# Designing a minibinder against a bacterial DUF4188 protein

The target is a bacterial protein containing a DUF4188 domain, and the sequence used here may cover just one domain.

Target sequence: MAKINKNRITSVADKDFVVFLIGMRINNWFAIHHWLPVFLAMGKMLPELYKNPDLGFKSYEMGFGRTIILIQYWENTDKLIAYAKAKDSEHLPAWKAFNKAAMKTSAVGIWHETYVIDKSKTENIYVNMPPFGFGKVGEIQPAQGKRNSAAQRLGE

The site is largely hydrophobic. On the target, a loop supplies Trp29 and Phe30, a helical stretch runs from Ile32 to Lys51, and strands contribute Tyr60, Met62, Phe64 and Leu70. The binder has 65 residues, with two helices joined by a loop.

Starting binder: HERALRRAYRNLQRALRRTFDYQVQNGVEDIEEDPELQRLIREVPTAHRRFKRASDRAARARAAQ

The two are predicted to dock like this:
């Protein structure tokens, strides 16, 4: 069983950051020859980021279903963009295959969304959770007193 | 039949998640250099075939009603 924090906690950001959502949707489960390479390519993109913190990647979470989502936390947009450009310039098969997947067939969809976060306009809460999401990035604090409610955590 | 279909679907998803988690957690960038990752990847087509068969059986059962 994963180690959980049994307290009610929040993770406080000391600077602005980026949430990058990237993923794929398996539109036709029977077309495994179209979607399996895309899935493997998505997995290949993460190991280098995990080993090289100077690239600006902080952590990820993965949601799994027909639509597969990676939630990534990045230091800033400059580092995220520089990484994407470097991989595109290197013509790495995994990056290239992922970005071109939907151009070849409708059996798989790809997507991403980038959100630049003002640290003062965010809040989070974790109860009986292992390290998760932004809780792996910011500074853990008790969710009590001046941090007890979502409105208080948002500065409202 | 619907129960079997849901089970086959979950097994396929589990095979995919194991493969992804292994690749990321062990820092594998070259599949051809990691026999365990190769094994996990091979389990995906197997689970997919079982899912496809379960899907076909459920469809036939619905058509027979």
């Amino acid at each position: 069983m994963a180690k959980i924090n049994k307290n009610r906690i929040t993770s406080v950001a000391d600077k602005d950051f980026v949430v990058f959502l990237i993923g794929m949707r398996i539109n036709n489960w029977f077309a495994i020859h179209h979607w399996l390479p895309v899935f493997l390519a998505m997995g290949k993109m993460l190991p280098e980021l995990y080993k090289n913190p100077d690239l600006g990647f902080k952590s990820y979470e993965m949601g799994f279903g027909r639509t597969i989502i990676l939630i990534q936390y990045w230091e800033n947009t400059d580092k995220l963009i520089a990484y994407a450009k470097a991989k595109d310039s290197e013509h790495l098969p995994a990056w290239k295959a992922f970005n071109k997947a939907a151009m070849k067939t409708s059996a798989v969809g790809i997507w991403h969304e980038t959100y630049v976060i003002d640290k003062s306009k965010t809040e989070n809460i974790y109860v009986n959770m292992p390290p998760f999401g932004f809780g792996k990035v910011g500074e853990i604090q008790p969710a009590q007193g001046k941090r007890n409610s979502a409105a208080q955590r948002l500065g409202e | 039949h619907e129960r079997a279909l849901r089970r086959a679907y979950r097994n396929l998803q589990r095979a995919l998640r194991r493969t992804f988690d292994y690749q990321v957690q062990n820092g594998v960038e070259d599949i051809e250099e990691d026999p365990e990752l190769q094994r996990l990847i091979r389990e995906v087509p197997t689970a997919h075939r079982r899912f496809k068969r379960a899907s076909d059986r459920a469809a036939r059962a619905r058509a027979a009603q």

Every structure and binding outcome here comes from computation rather than experiment. All mutations are in the binder, and each trial is compared with the parent sequence, meaning the best design up to that point.

## Valine in place of Phe20, tyrosine in place of His48

This pair scores below the parent sequence, and its position on the target is uncertain. In the parent, Phe20 on helix 1 sits among target Phe39, Met42, Gly43, Leu46, Tyr60, Met62 and Leu70. His48 on helix 2 hydrogen bonds to the backbone of target Trp29. Valine is probably too small for the first pocket, though either mutation could contribute.

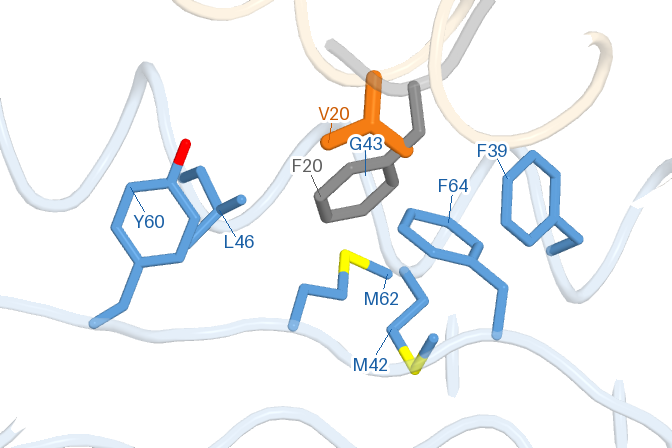
Valine in place of Phe20 near target Phe39, Leu46 and Met62, with the old side chain gray, the new one orange and target residues blue. These views use one predicted model apiece and draw its polar contacts as dashes; some don't hold up in repeat predictions, and the text doesn't count them.

## Aspartate in place of Leu16, threonine in place of Arg17, leucine in place of Phe20, serine in place of Glu29

The modelled interface deteriorates sharply, leaving no reliable binding geometry. Leu16 on helix 1 normally nestles against target Trp29, Trp35, Phe39 and Phe64. Burying a charge there while shrinking Phe20 is likely to be costly. Arg17, against target Phe64, and the loop's Glu29 have less contact to lose.

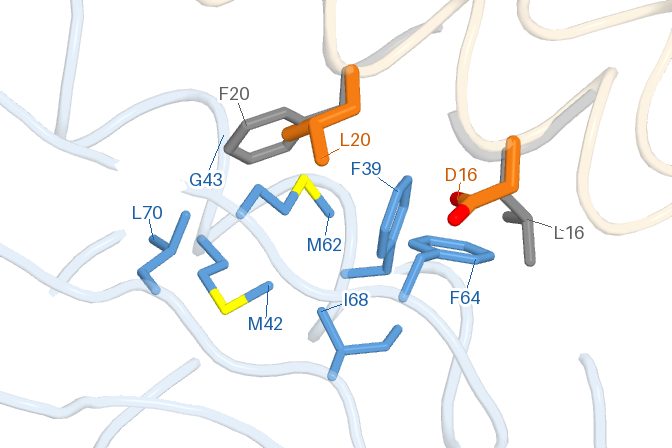
Leucine in place of Phe20 and aspartate in place of Leu16, overlaid on the parent's pose near target Phe39, Met62 and Phe64.

## Leucine in place of Phe20, tryptophan in place of Ile41, glutamate in place of His48, methionine in place of Lys52

The variant scores below the parent and cannot be placed with confidence. Besides losing the rings at 20 and 48, it alters helix 2 where Ile41 meets target Leu40 and Lys52 meets target Phe30. Another failure to dock without Phe20 suggests that this ring matters, although no trial changes it alone.

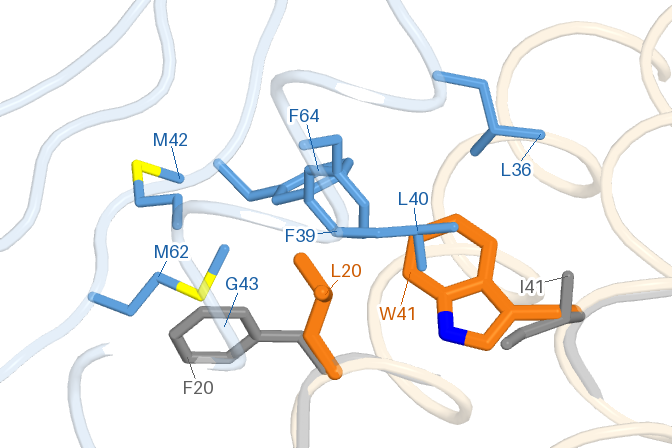
Leucine in place of Phe20 and tryptophan in place of Ile41, superimposed on the parent's pose near target Leu36, Phe39 and Leu40.

## Valine in place of Thr19, phenylalanine in place of His48

These mutations score level with the parent. Position 19 only grazes target Leu40 with either side chain. Phe48 gives up histidine's hydrogen bond and its contacts with target Phe30 and Ile32, resting instead against target Trp29 and Trp35. The new aromatic packing may offset those losses.

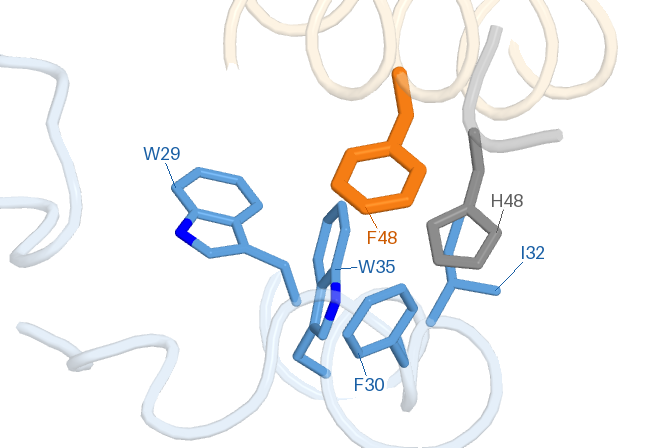
Phenylalanine in place of His48 beside target Trp29, Phe30, Ile32 and Trp35.

## Lysine in place of Gln13, tyrosine in place of Pro45

The modelled interface improves greatly, and this design becomes the parent sequence. Lys13 lies against target Phe64, much as glutamine does. Proline hardly reaches target Ile32, whereas Tyr45 covers both that residue and target Leu36. Removing proline may also steady helix 2, so position 45 is the likelier source of the gain, though the mutations are not tested separately. Elsewhere, Arg17 reaches target Met62 and Gln23 hydrogen bonds to the backbone of target Leu40.

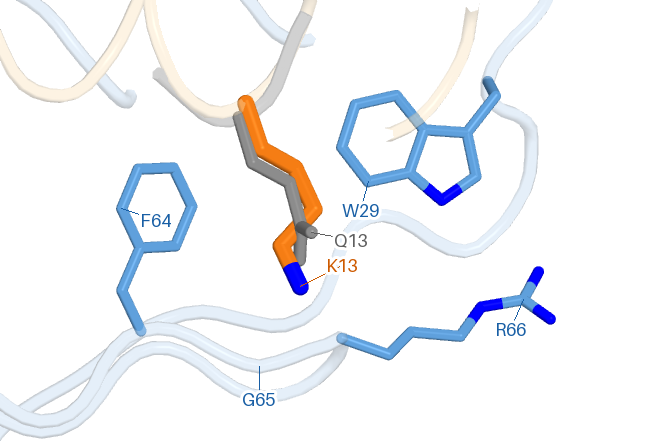
Lysine in place of Gln13 near target Trp29 and Phe64.

## Glutamate in place of Tyr9, tyrosine in place of Lys13, tyrosine in place of Phe20, arginine in place of Phe51

Together these score below the parent. Glu9 largely lets go of target Trp29, and Arg51 keeps that contact but loses target Phe30. Tyr20 trades target Met42 and Leu70 for Phe64, perhaps because its hydroxyl suits the pocket poorly. Tyr13 leaves target Phe64 for Trp29, Gly65 and a hydrogen bond to the Arg66 backbone, apparently too little compensation.

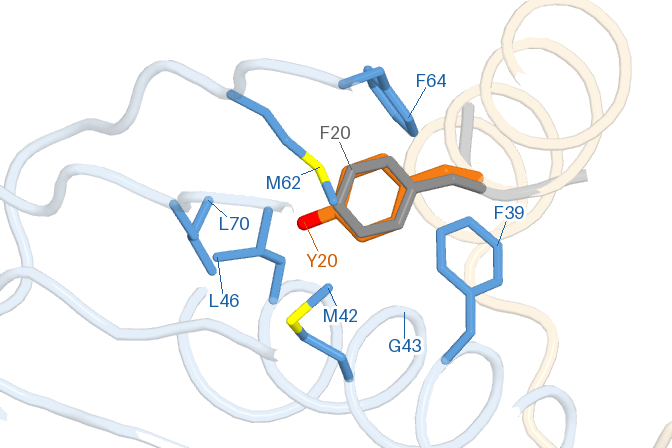
Tyrosine in place of Phe20 among target Phe39, Met42, Met62 and Leu70.

## Alanine in place of Leu12, alanine in place of Val44

With both side chains trimmed, the modelled interface deteriorates badly. Position 12 loses target Trp29, position 44 loses target Leu36, and Phe20 slips away from target Met42, Tyr60 and Leu70. These modest hydrophobic residues may help seat both helices, which would explain the more distant losses.

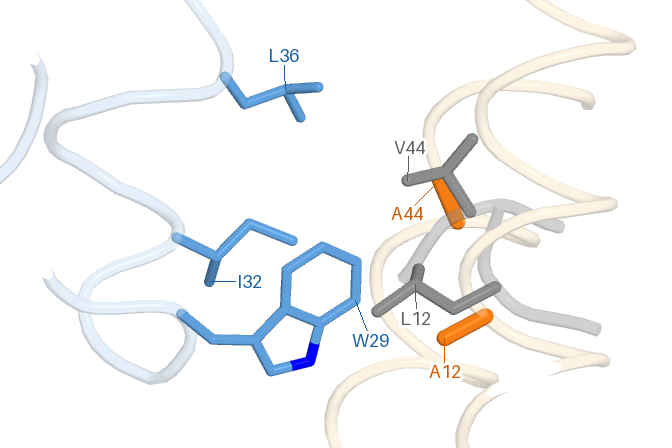
Alanine in place of both Val44 and Leu12, near target Trp29, Ile32 and Leu36.

## Valine in place of Arg17, phenylalanine in place of Gly27

The modelled interface neither improves nor deteriorates. Val17 keeps target Phe64 but no longer reaches Met62. In the loop, Phe27 settles against target Pro47 and Tyr50, where glycine offers little contact. The gain and loss may cancel, or both may be minor.

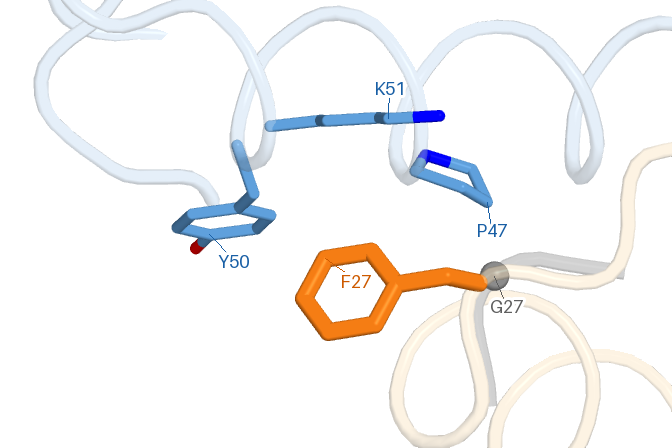
Phenylalanine in place of Gly27 beside target Pro47, Tyr50 and Lys51.

## Isoleucine in place of Leu12, tyrosine in place of Arg17, lysine in place of Gln23, valine in place of Tyr45

This combination scores below the parent. Ile12 retains target Trp29, but Tyr17 loses target Met62. Lys23 preserves the hydrogen bond to target Leu40 without glutamine's packing there or on target Gly43. Val45 falls short of target Leu36 and only brushes Ile32, consistent with a need for a larger side chain.

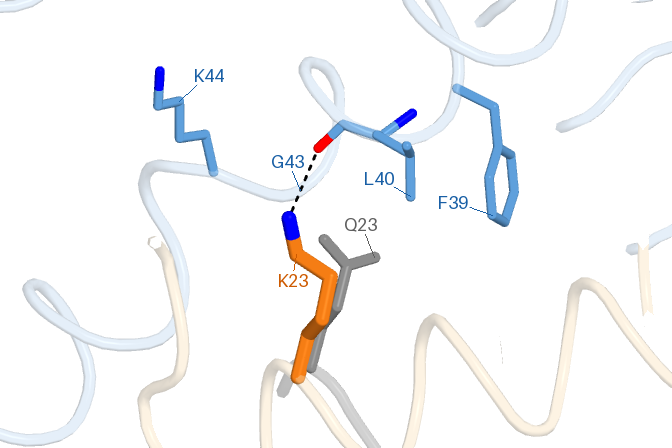
Lysine in place of Gln23 near target Leu40, Gly43 and Lys44.

## Lysine in place of Leu12, arginine in place of Lys13, alanine in place of Arg17, leucine in place of Ile41

The result scores far below the parent, despite new contacts. Lys12 reaches target Trp35 as well as Trp29, and Arg13 hydrogen bonds to the backbone of target Phe64. Ala17 loses target Met62, and although Leu41 keeps target Leu40, nearby Val44 loses target Leu36. The cost of sheltering lysine's charge from water may be part of the explanation.

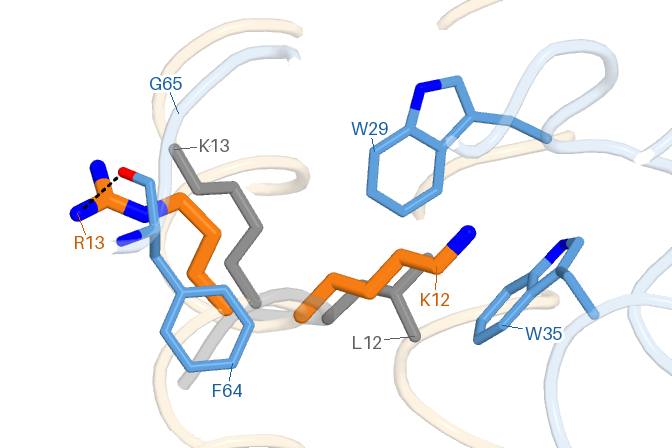
Arginine in place of Lys13 and lysine in place of Leu12, near target Trp29, Trp35 and Phe64.

## Alanine in place of Val24, leucine in place of Ile41

The modelled interface deteriorates. At the end of helix 1, Ala24 holds target Leu46 but loses Tyr60. Leu41 still meets target Leu40, and Val44 again parts from target Leu36, hinting that isoleucine's branching helps position helix 2.

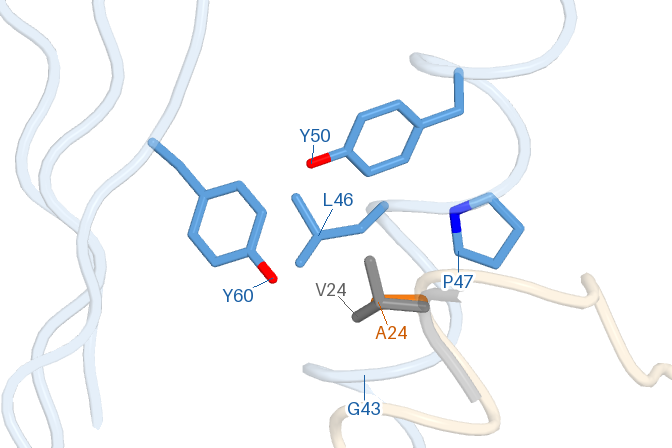
Alanine in place of Val24 near target Leu46 and Tyr60.

## Arginine in place of Leu12, alanine in place of Glu29

This design scores below the parent. Arg12 adds target Trp35 and hydrogen bonds to the backbone of target Trp29, but His48 loses its own bond there and Leu16 loses contact with that residue. Arginine seems to displace existing interactions. Ala29 also removes the loop's salt bridge to target Lys51.

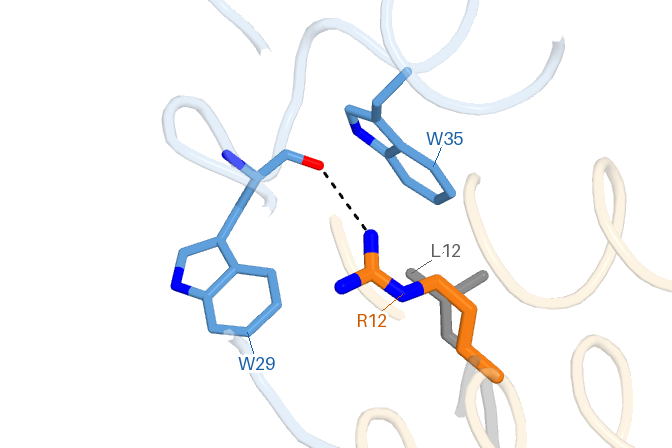
Arginine in place of Leu12 beside target Trp29 and Trp35.

## Leucine in place of Tyr9, glutamate in place of Gly27, leucine in place of Glu29, alanine in place of Ser55

The variant scores above the parent and replaces it, with all four mutations carried forward. Glu27 takes over the salt bridge to target Lys51. Leu29 lies against target Lys44, Pro47, Glu48 and Lys51, and its backbone hydrogen bonds to Lys44. The loop thus adds packing while keeping its charge pair, a plausible reason for the gain. Leu9 and Ala55 preserve contacts with target Trp29 and Phe30, respectively. Elsewhere, His48 gains a hydrogen bond to the backbone of target Phe30, while Gln23 loses its bond to target Leu40.

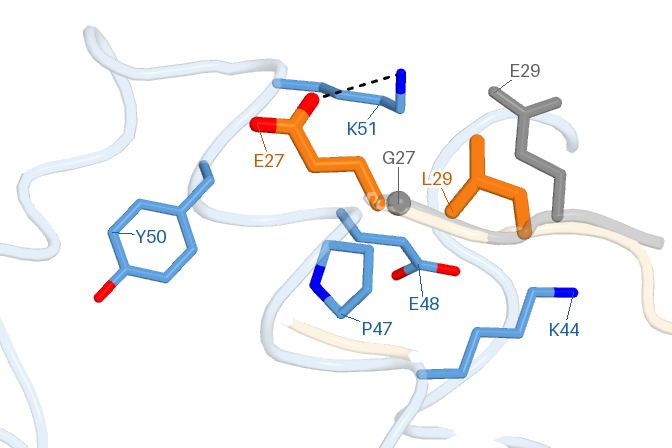
Leucine in place of Glu29 and glutamate in place of Gly27, near target Lys44, Pro47 and Lys51.

## Methionine in place of Gln23, isoleucine in place of Asp56

Here the modelled interface deteriorates. Met23 extends beyond target Gly43 to Leu40 and Lys44, but Leu29 loses its packing against target Lys44 and the Glu27 salt bridge breaks. Methionine may be nudging the loop aside. Position 56 makes no lasting target contact in either design.

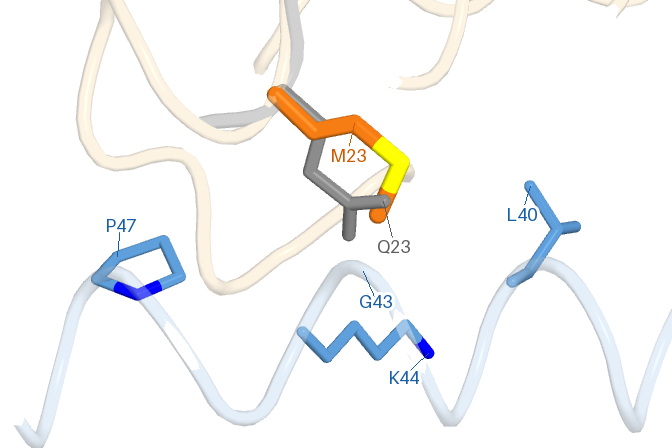
Methionine in place of Gln23 near target Leu40, Gly43 and Lys44.

## Tyrosine in place of Phe51, arginine in place of Lys52

The pair scores about even with the parent. Tyr51 keeps a ring against target Trp29 and Phe30, and Arg52 lies along target Phe30 as lysine does. Both mutations preserve the basic chemistry of this end of helix 2.

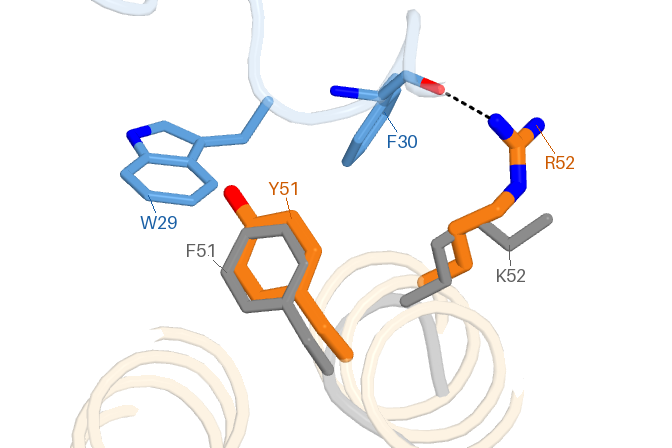
Tyrosine in place of Phe51 and arginine in place of Lys52, beside target Trp29 and Phe30.

## Lysine in place of Glu33, tyrosine in place of Phe51

The modelled interface is essentially unchanged. Loop position 33 has no persistent target contact with either charge. Tyr51 again maintains the aromatic packing, suggesting that its hydroxyl is tolerated.

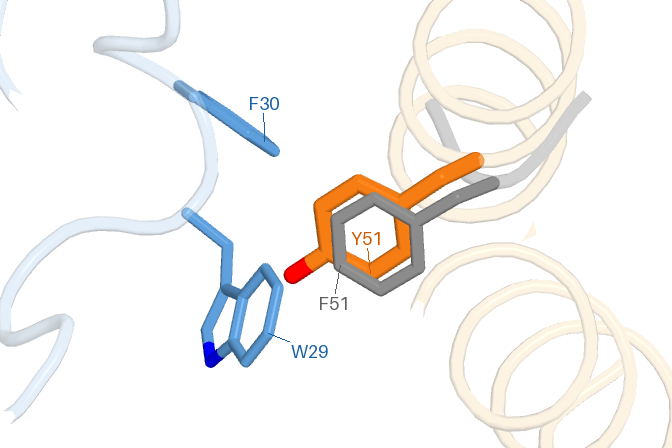
Tyrosine in place of Phe51 beside target Trp29 and Phe30.

## Methionine in place of Leu12, phenylalanine in place of Leu16

These mutations score far below the parent. Both residues keep their target partners, and Phe16 adds target Ile26, while Lys13 loses target Phe64. The contacts hardly explain so large a drop, though the bulkier ring may crowd a space that leucine already fills.

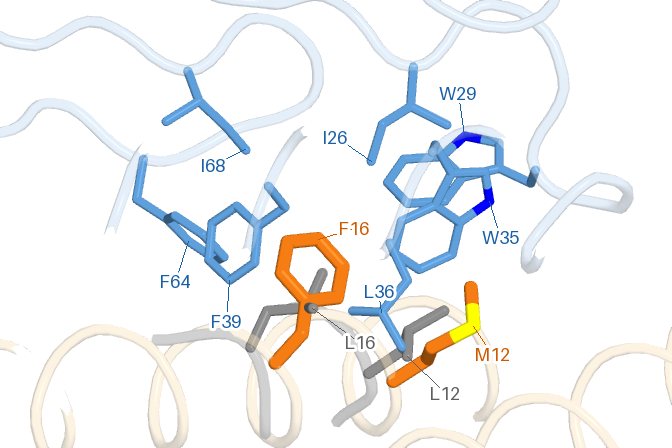
Phenylalanine in place of Leu16 and methionine in place of Leu12, among target Ile26, Trp29, Trp35 and Phe64.

## Glutamate in place of Leu16, tryptophan in place of Thr19

The modelled interface deteriorates severely, and no dependable docked structure emerges. Like aspartate earlier, glutamate would put a negative charge in the aromatic cluster around Leu16. Tryptophan also adds considerable bulk where threonine just skims target Leu40, so both may contribute.

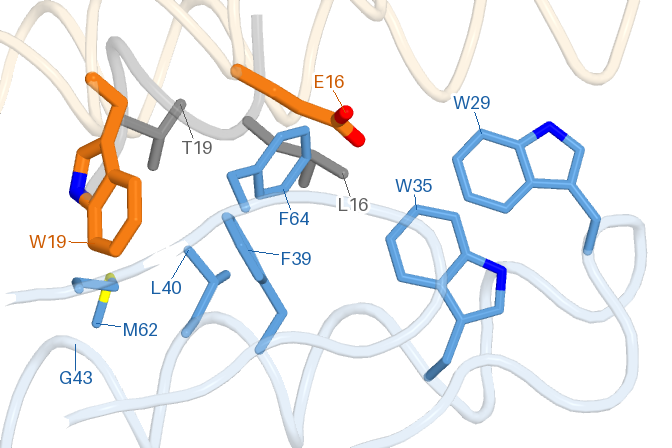
Glutamate in place of Leu16 and tryptophan in place of Thr19, near target Trp35, Phe39, Leu40 and Phe64.

## Methionine in place of Val28, leucine in place of Ile41, histidine in place of Tyr45, methionine in place of His48

This set scores far below the parent. His45 makes only glancing contact with target Ile32 and Leu36. Met48 retains its packing but loses the hydrogen bonds to the backbone of target Trp29 and Phe30. Met28 meets target Lys44 as Leu29 loses its hold there, while Leu41 stays on target Leu40. The damage is probably shared between helix 2 and the loop.

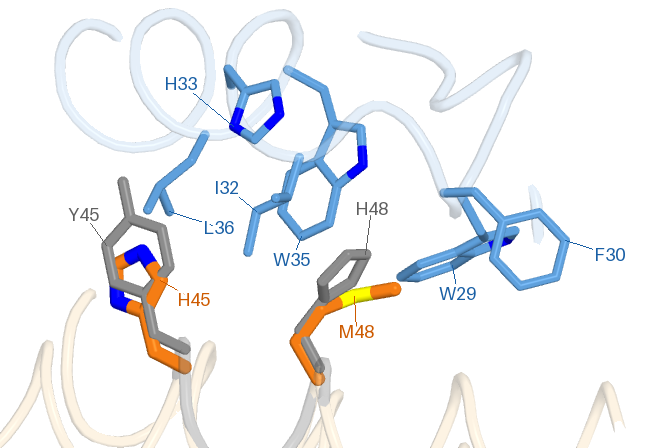
Methionine in place of His48 and histidine in place of Tyr45, near target Trp29, Phe30, Ile32 and Leu36.

## The resulting design

The best design carries Leu9, Lys13, Glu27, Leu29, Tyr45 and Ala55 as its changes from the start. It scores far above the starting binder, and its interface is predicted with confidence.

Final binder: HERALRRALRNLKRALRRTFDYQVQNEVLDIEEDPELQRLIREVYTAHRRFKRAADRAARARAAQ

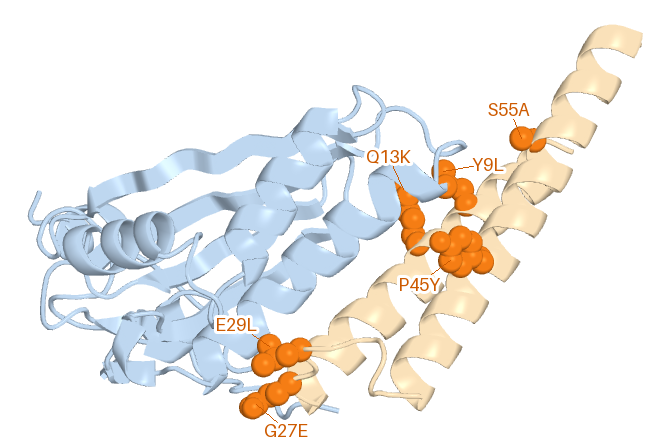
The final complex, with the target pale blue, the binder pale orange and side chains that differ from the start as orange spheres.

## What this target wants from a binder

The predictions favor a closely fitted hydrophobic face on helix 1. Leu12 and Leu16 meet target Trp29 and Trp35, Phe20 fills the pocket around target Phe39 and Met62, and Val24 covers target Leu46 and Tyr60.

On helix 2, they favor Ile41 and Val44, a large ring such as Tyr45 over target Ile32 and Leu36, and phenylalanine or tyrosine at 51. His48 supplies hydrogen bonds to the target backbone, although phenylalanine is tolerated in an earlier parent. In the loop, the preferred arrangement pairs Glu27 with target Lys51 and lays Leu29 along the target helix.

Because mutations are tested in groups, these preferences are inferences. The predictions argue against charge at binder positions 12 and 16, a bulky ring at 16, smaller side chains at 20 and 45, and added contacts that displace a neighbor's.